# A nanobody interface on the nitrogen fixation protein NifZ

The surface covered by the binder was a patch of β-strands, bordered by loops and a short helix, on NifZ from Gammaproteobacteria. The binder was a nanobody, numbered sequentially along its chain rather than by an antibody scheme. All structures and outcomes here were computed, not measured, and remain unverified predictions.

Target sequence: MDVFNARFPTGSEVRVVRNVRNDGSFSGKEKGDLLIEAGETGIVRSSGYFLQNQVIYEVFFPERNRIIGVRDTEVIDASLEWIPCLFRSLDKAYLTLALKMKGEIIAVKGDIVEVQRVYRDLETGKLDYEIEVAGHLVKLDSRALREIEAEPETAASL

Starting binder: QVQLVESGGGSVQAGGSLRLSCAASGRTKDILFMAWFRQAPGKERENVAVILLGSNRTYYAESVKGRFTISRDNAKNTVYLQMNSLKPEDTAVYYCAAMLKNDEFVGNPGDMDYWGQGTQVTVSS

The starting binder, which the model could not place reliably on NifZ, was the first working design. Each mutant was compared with the working design of the moment, and its substitutions were carried forward only where stated.

## The CDR3 loop and its neighbours

With L32I, F105Y and P109V in place, the binder was predicted to bind the target worse. These substitutions, one in CDR1 and two in CDR3, left the binding mode uncertain, so no contacts explained the result.

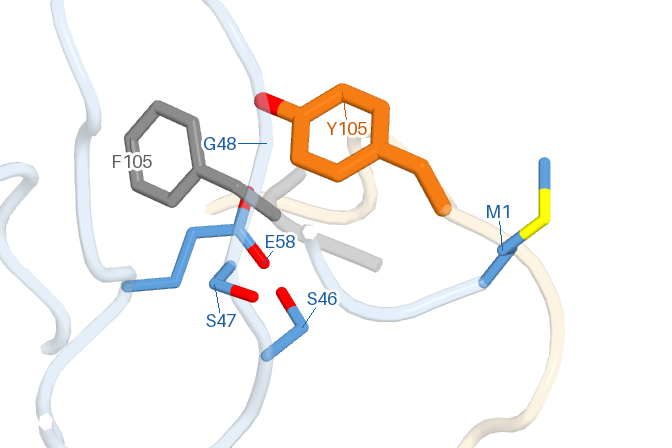
F105Y near target Ser46, Ser47 and Glu58, with the old binder laid onto the new pose (old side chain gray, new orange, target residues blue). In every panel, a dashed line is a polar contact in that particular model; some don't hold up in repeat predictions, and the text doesn't count them.

Grafting F105M and P109F onto the working design was predicted to loosen its grip. Both CDR3 positions stayed nonpolar, and again there was no dependable pose to interpret.

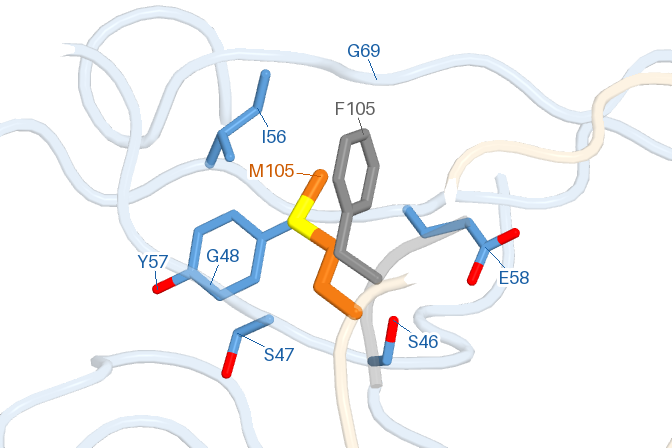
F105M with target Ser46, Ser47, Gly48, Ile56 and Glu58.

With P109D, the predicted hold on the target tightened, and the substitution was carried forward. A defined pose emerged in which binder Asp109 lay against target Phe26, hydrogen-bonded to Ser27 and paired its backbone with Ile67. Proline has neither a backbone NH nor a polar side chain, so aspartate probably offered bonding that this loop edge could use.

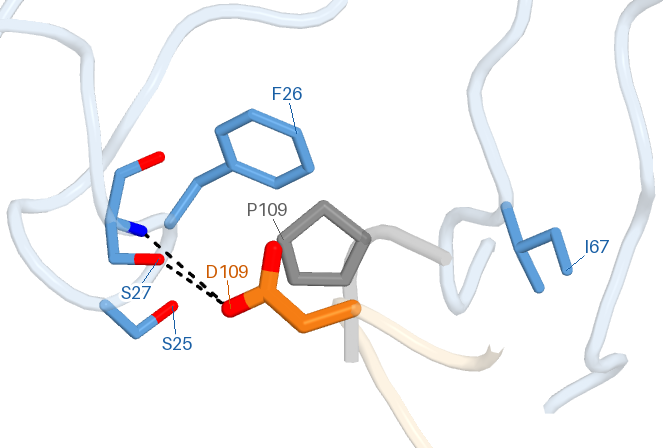
P109D with target Ser25, Phe26, Ser27 and Ile67.

Carrying L52I and M112F, the binder was expected to bind about as well as before, and neither was kept. In CDR2, Ile52 retained leucine's contact with target Ile43 but lost Glu13, while CDR3 Phe112 met target Phe60 as methionine had. Binder Asn108 gained target Phe26, but contacts elsewhere with Phe60, Glu13 and Arg45 lapsed.

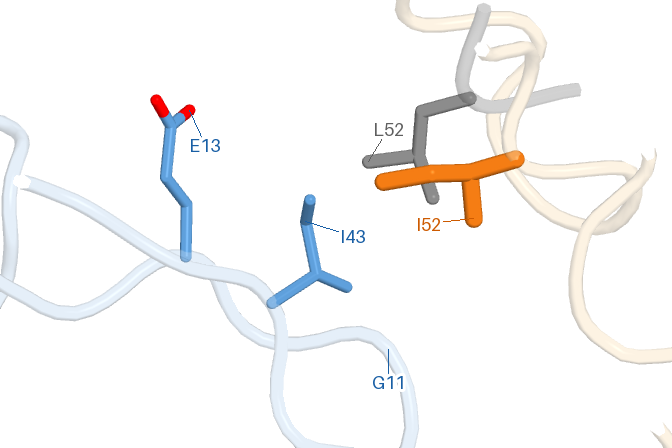
L52I with target Gly11, Glu13 and Ile43.

Introducing D111F loosened the modelled grip. Asp111 in CDR3 had only grazed target Arg45 and Ile67, yet the mutant could no longer be placed reliably. A small acidic residue may suit the neighbourhood of that arginine better than an aromatic ring.

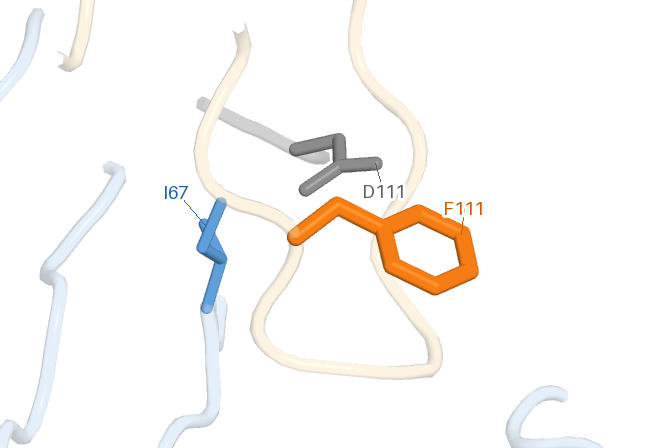
D111F with target Ile67.

With M99L and N102R, the computed hold tightened, and both CDR3 substitutions were retained. Leu99 covered target Arg45 and Ile67 as methionine had, and Arg102 rested against target Arg45 as asparagine had, despite the like charges. Binder Leu32 and Phe105 gained contacts with target Arg45 and Gly69, respectively, while the Leu52 contact with target Glu13 and the Asp109 backbone bond were lost. These mixed changes did not clearly explain the gain.

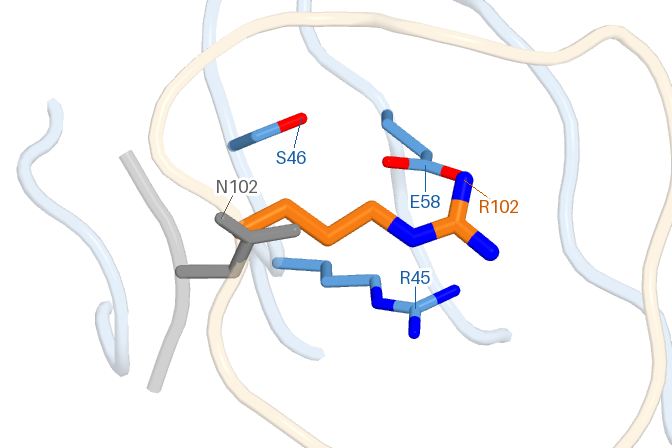
N102R with target Arg45, Ser46 and Glu58.

## The central strands and adjoining loops

With D30S and F105P in place, the binder was predicted to bind better, and this mutant became the working design. CDR1 position 30 had no lasting target contact in either form. Binder Phe105 had spread across target Ile56, Tyr57, Glu58 and Gly69, whereas Pro105 settled against Ser46, Ser47, Gly48 and Glu58. A compact, rigid ring may fit those small residues well, although its effect was not isolated. Binder Tyr59 lost contact with target Pro62.

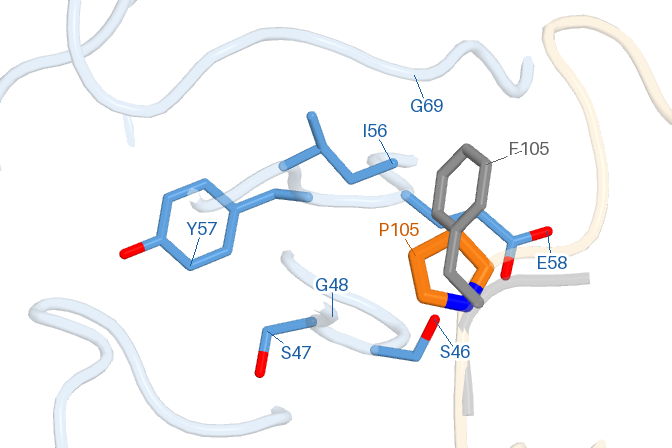
F105P with target Ser46, Ser47, Gly48, Ile56 and Glu58.

Grafting Y59F, L100W and G107D onto the working design was predicted to loosen its grip sharply. CDR2 Tyr59 had lain against target Glu13 and Ile43, the Leu100 backbone had bonded to target Arg45, and Gly107 had made no consistent contact. The mutant had no reliable pose, leaving the lost hydroxyl, added bulk and new charge all possible causes.

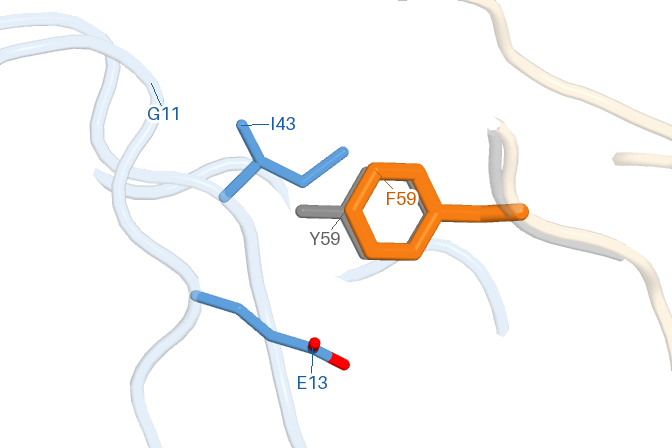
Y59F with target Gly11, Glu13 and Ile43, the mutant laid onto the earlier design's pose.

With E104L and N108T, the predicted hold loosened greatly. CDR3 position 104 was marginal either way, brushing target Ser46, Ser47 and Glu58 as glutamate and only Ser46 as leucine. Binder Asn108, however, had hydrogen-bonded to target Ser25 and the Gly69 backbone, and threonine merely skimmed that site. Losing the amide's reach and bonding was the likelier cause.

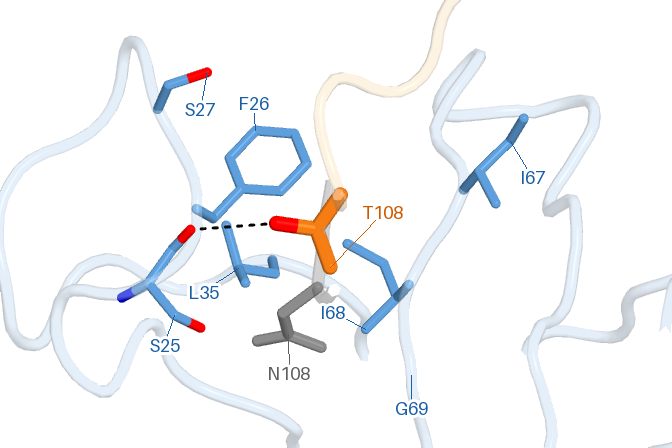
N108T with target Ser25, Phe26, Ile67, Ile68 and Gly69.

Bearing Y59P, P105W and G110L, the binder was expected to bind worse. Pro59 gave up tyrosine's packing against target Glu13 and Ile43, keeping only a faint touch on Glu13. Trp105 left the target's Ser46–Gly48 stretch for Ile56, Glu58 and Gly69, much where phenylalanine had been. Leu110 reached target Phe26, binder Asn108 gained Ile68, and the Asp109 backbone bond returned, but these additions apparently did not compensate.

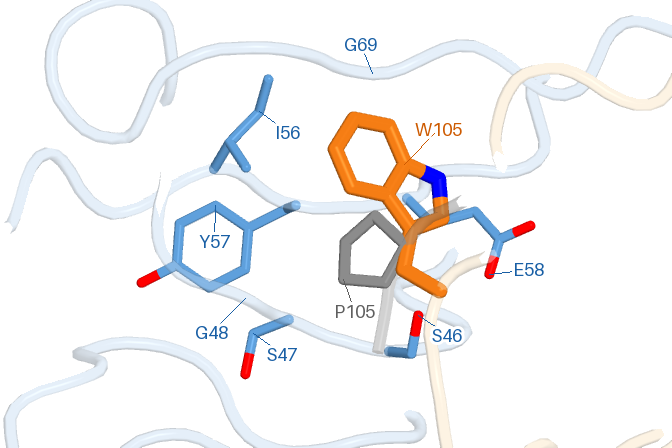
P105W with target Ser46, Ser47, Gly48, Ile56, Glu58 and Gly69.

Adding L52P, Y59L and L99I severely loosened the modelled grip, and the pose became uncertain. Binder Leu52 had contacted target Gly11, Tyr59 had covered Glu13 and Ile43, and Leu99 had covered Arg45 and Ile67. With all these packing residues reshaped together, the loss could not be assigned to one.

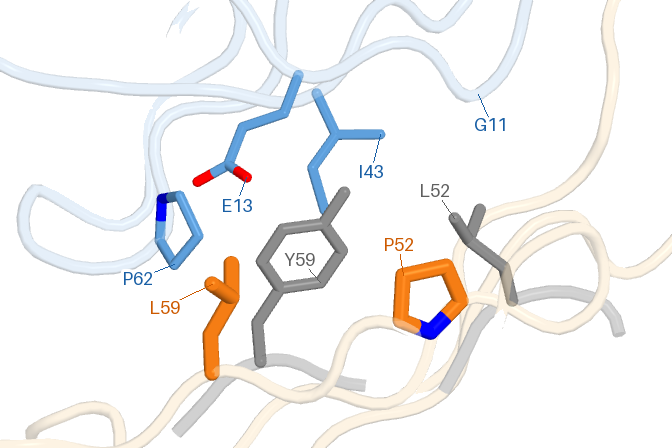
Y59L and L52P with target Gly11, Glu13, Ile43 and Pro62.

With G107L and D111I, the computed hold loosened. Both CDR3 positions had been at most lightly engaged, and both gained packing, Leu107 against target Ile56 and Gly69 and Ile111 against Asn65. Binder Asn108 nevertheless lost its bond to the target Gly69 backbone, suggesting that added bulk had displaced a more valuable polar contact.

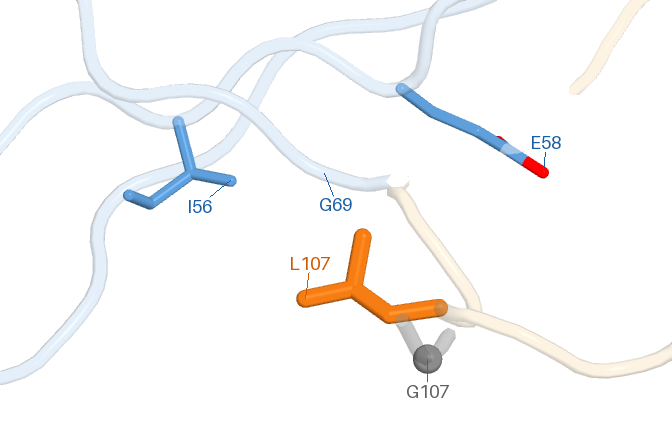
G107L with target Ile56, Glu58 and Gly69.

With S55T, L100E and G110Q in place, the binder was predicted to bind better, and all were carried forward. CDR2 position 55 stayed clear of the target, and Glu100 preserved the backbone bond to target Arg45. Where glycine had only brushed target Ile67, Gln110 lay against it and hydrogen-bonded to Arg45 and Glu58. An amide both donates and accepts, so it probably suited these opposite charges, although it was not tested alone. Binder Val106 and Asp109 gained backbone bonds to target Glu58 and Ile67, respectively, and Tyr59 shifted from Glu13 and Ile43 to Pro62.

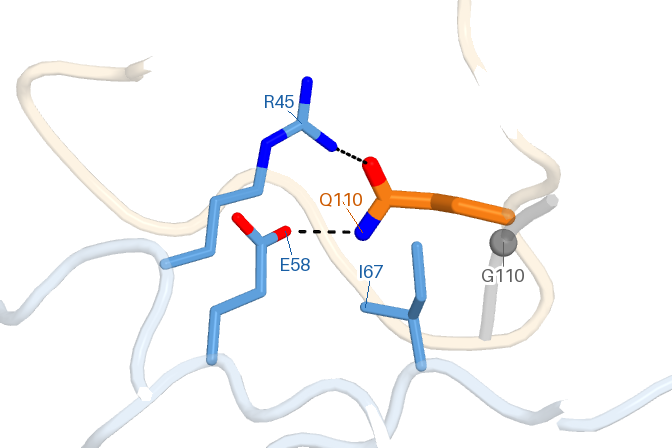
G110Q with target Arg45, Glu58 and Ile67.

## The N-terminus, helix and neighbouring surface

Grafting R57S and D103P onto the working design was predicted to improve its grip, and both were kept. In CDR2, Ser57 replaced a salt bridge to target Glu13 with a hydrogen bond. Asp103 in CDR3 had hardly reached target Ser46 and Ser47, whereas Pro103 made a backbone bond with Met1, perhaps by stiffening the loop in a suitable shape. Binder Val50 gained target Pro62, while Arg102 lost a salt bridge it had formed with target Glu58.

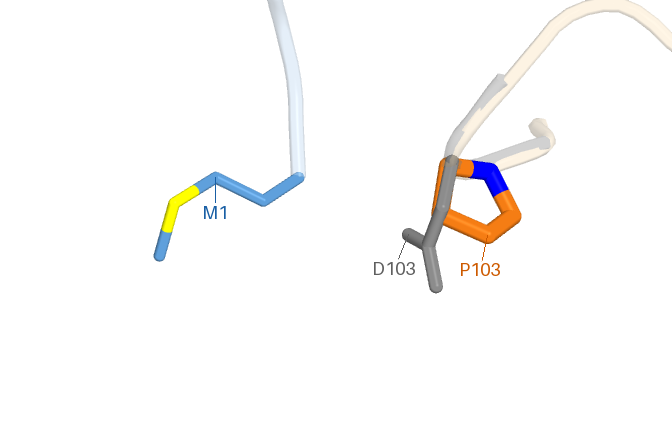
D103P with target Met1.

With V50Y and P103Q, the predicted hold loosened. CDR2 Tyr50 extended valine's contact with target Pro62 to Ile43 and Phe60, but binder Phe33 lost Ile43, possibly through crowding. Gln103 gave up the bond to target Met1 and only grazed Ser46 and Ser47. The Arg102 salt bridge returned and binder Asn108 met target Phe26, evidently without offsetting the losses.

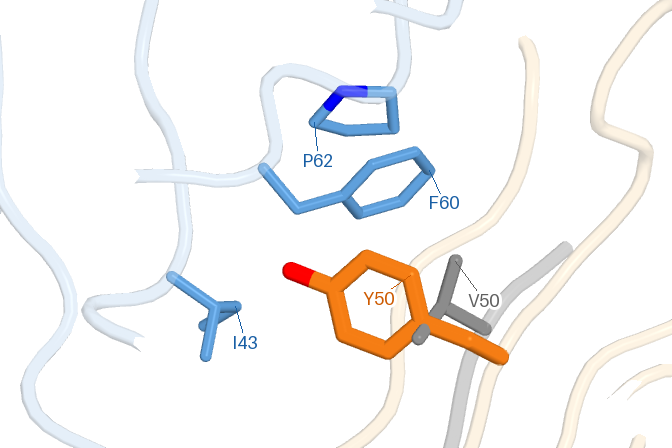
V50Y with target Ile43, Phe60 and Pro62.

Carrying F33W and L99V, the binder was expected to bind far worse, with no trustworthy pose. CDR1 Phe33 had sat against target Ile43 and Phe60, and Leu99 against Arg45 and Ile67. Tryptophan may have been too large, or valine, β-branched like the earlier isoleucine, poorly shaped for position 99.

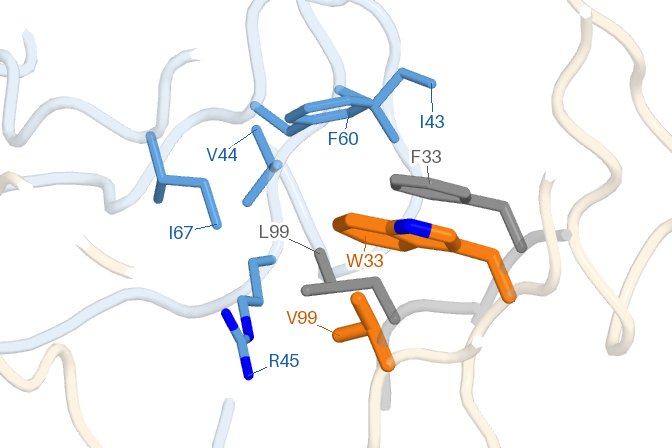
F33W and L99V with target Ile43, Arg45, Phe60 and Ile67.

Introducing L32Q and N108L markedly loosened the modelled grip and left the placement unresolved. Binder Leu32 had rested against target Thr10 and Arg45, while Asn108 had touched Ile68 and bonded to Ser25 and Gly69. Leucine resembles asparagine in shape but cannot make those side-chain bonds, although the more polar residue at 32 may also have contributed.

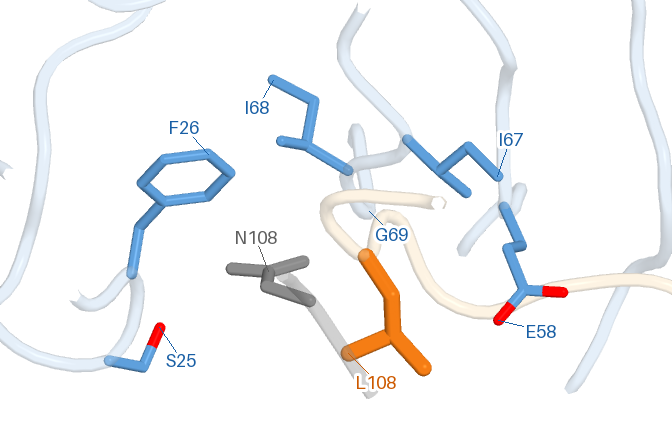
N108L with target Ser25, Phe26, Ile68 and Gly69, the mutant laid onto the earlier design's pose.

With L52W, N108V and D109L, the computed hold loosened drastically, and no credible pose remained. Tryptophan enlarged a residue that had fitted against target Glu13 and Ile43. The other substitutions removed the polar groups with which binder Asn108 and Asp109 had engaged target Ser25, Gly69 and Ser27, a likely but unisolated cause.

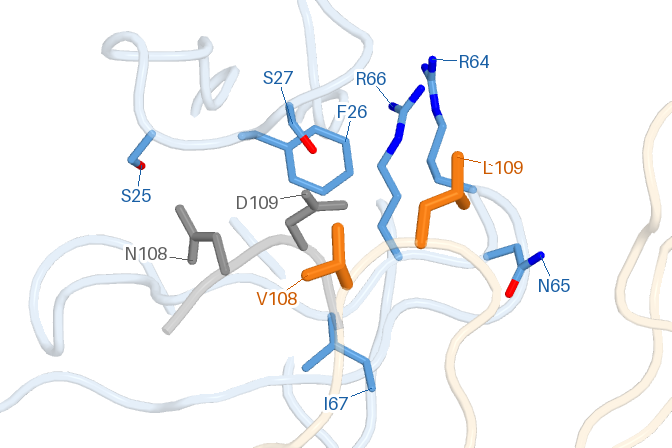
N108V and D109L with target Ser25, Phe26, Ser27 and Ile67, the mutant laid onto the earlier design's pose.

## What the predictions favor on NifZ

The best design carried D30S, S55T, R57S, M99L, L100E, N102R, D103P, F105P, P109D and G110Q. It was predicted to bind far better than the start, with a confidently modelled interface.

Final binder: QVQLVESGGGSVQAGGSLRLSCAASGRTKSILFMAWFRQAPGKERENVAVILLGTNSTYYAESVKGRFTISRDNAKNTVYLQMNSLKPEDTAVYYCAALEKRPEPVGNDQDMDYWGQGTQVTVSS

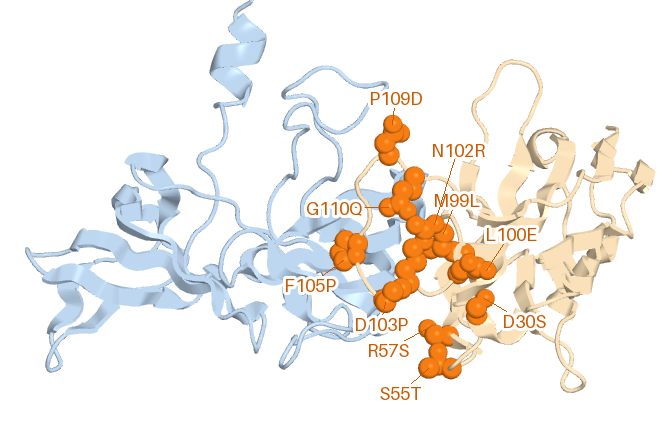
The whole final complex, with the target pale blue, the binder pale orange and side chains differing from the start as orange spheres.

The predictions favored a polar run in CDR3: Asn108 for target Ser25 and Gly69, Asp109 for Ser27 and the Ile67 backbone, and Gln110 between Arg45 and Glu58. Of the gains, only that from Asp109 was isolated. Compact prolines were favored at 103, beside target Met1, and at 105, over Ser46–Gly48.

Around these, the favored packing was moderate in size. Binder Leu32 and Leu99 flanked target Arg45, which also formed a salt bridge with binder Asp113. Binder Phe33, Leu52 and Met112 covered the target's Ile43–Phe60 patch, Val50 and Tyr59 met Pro62, and Ser57 bonded to Glu13. Framework contacts with target Pro62 and Asn65 completed the interface.

The predictions argued against replacing Asn108 or Tyr59, β-branching at 99, large aromatics at 33, 50, 52 or 105, and hydrophobic residues at 109 or 111, though most of this evidence came from combined substitutions. Overall, they favored well-placed hydrogen bonds and close-fitting side chains over added hydrophobic bulk.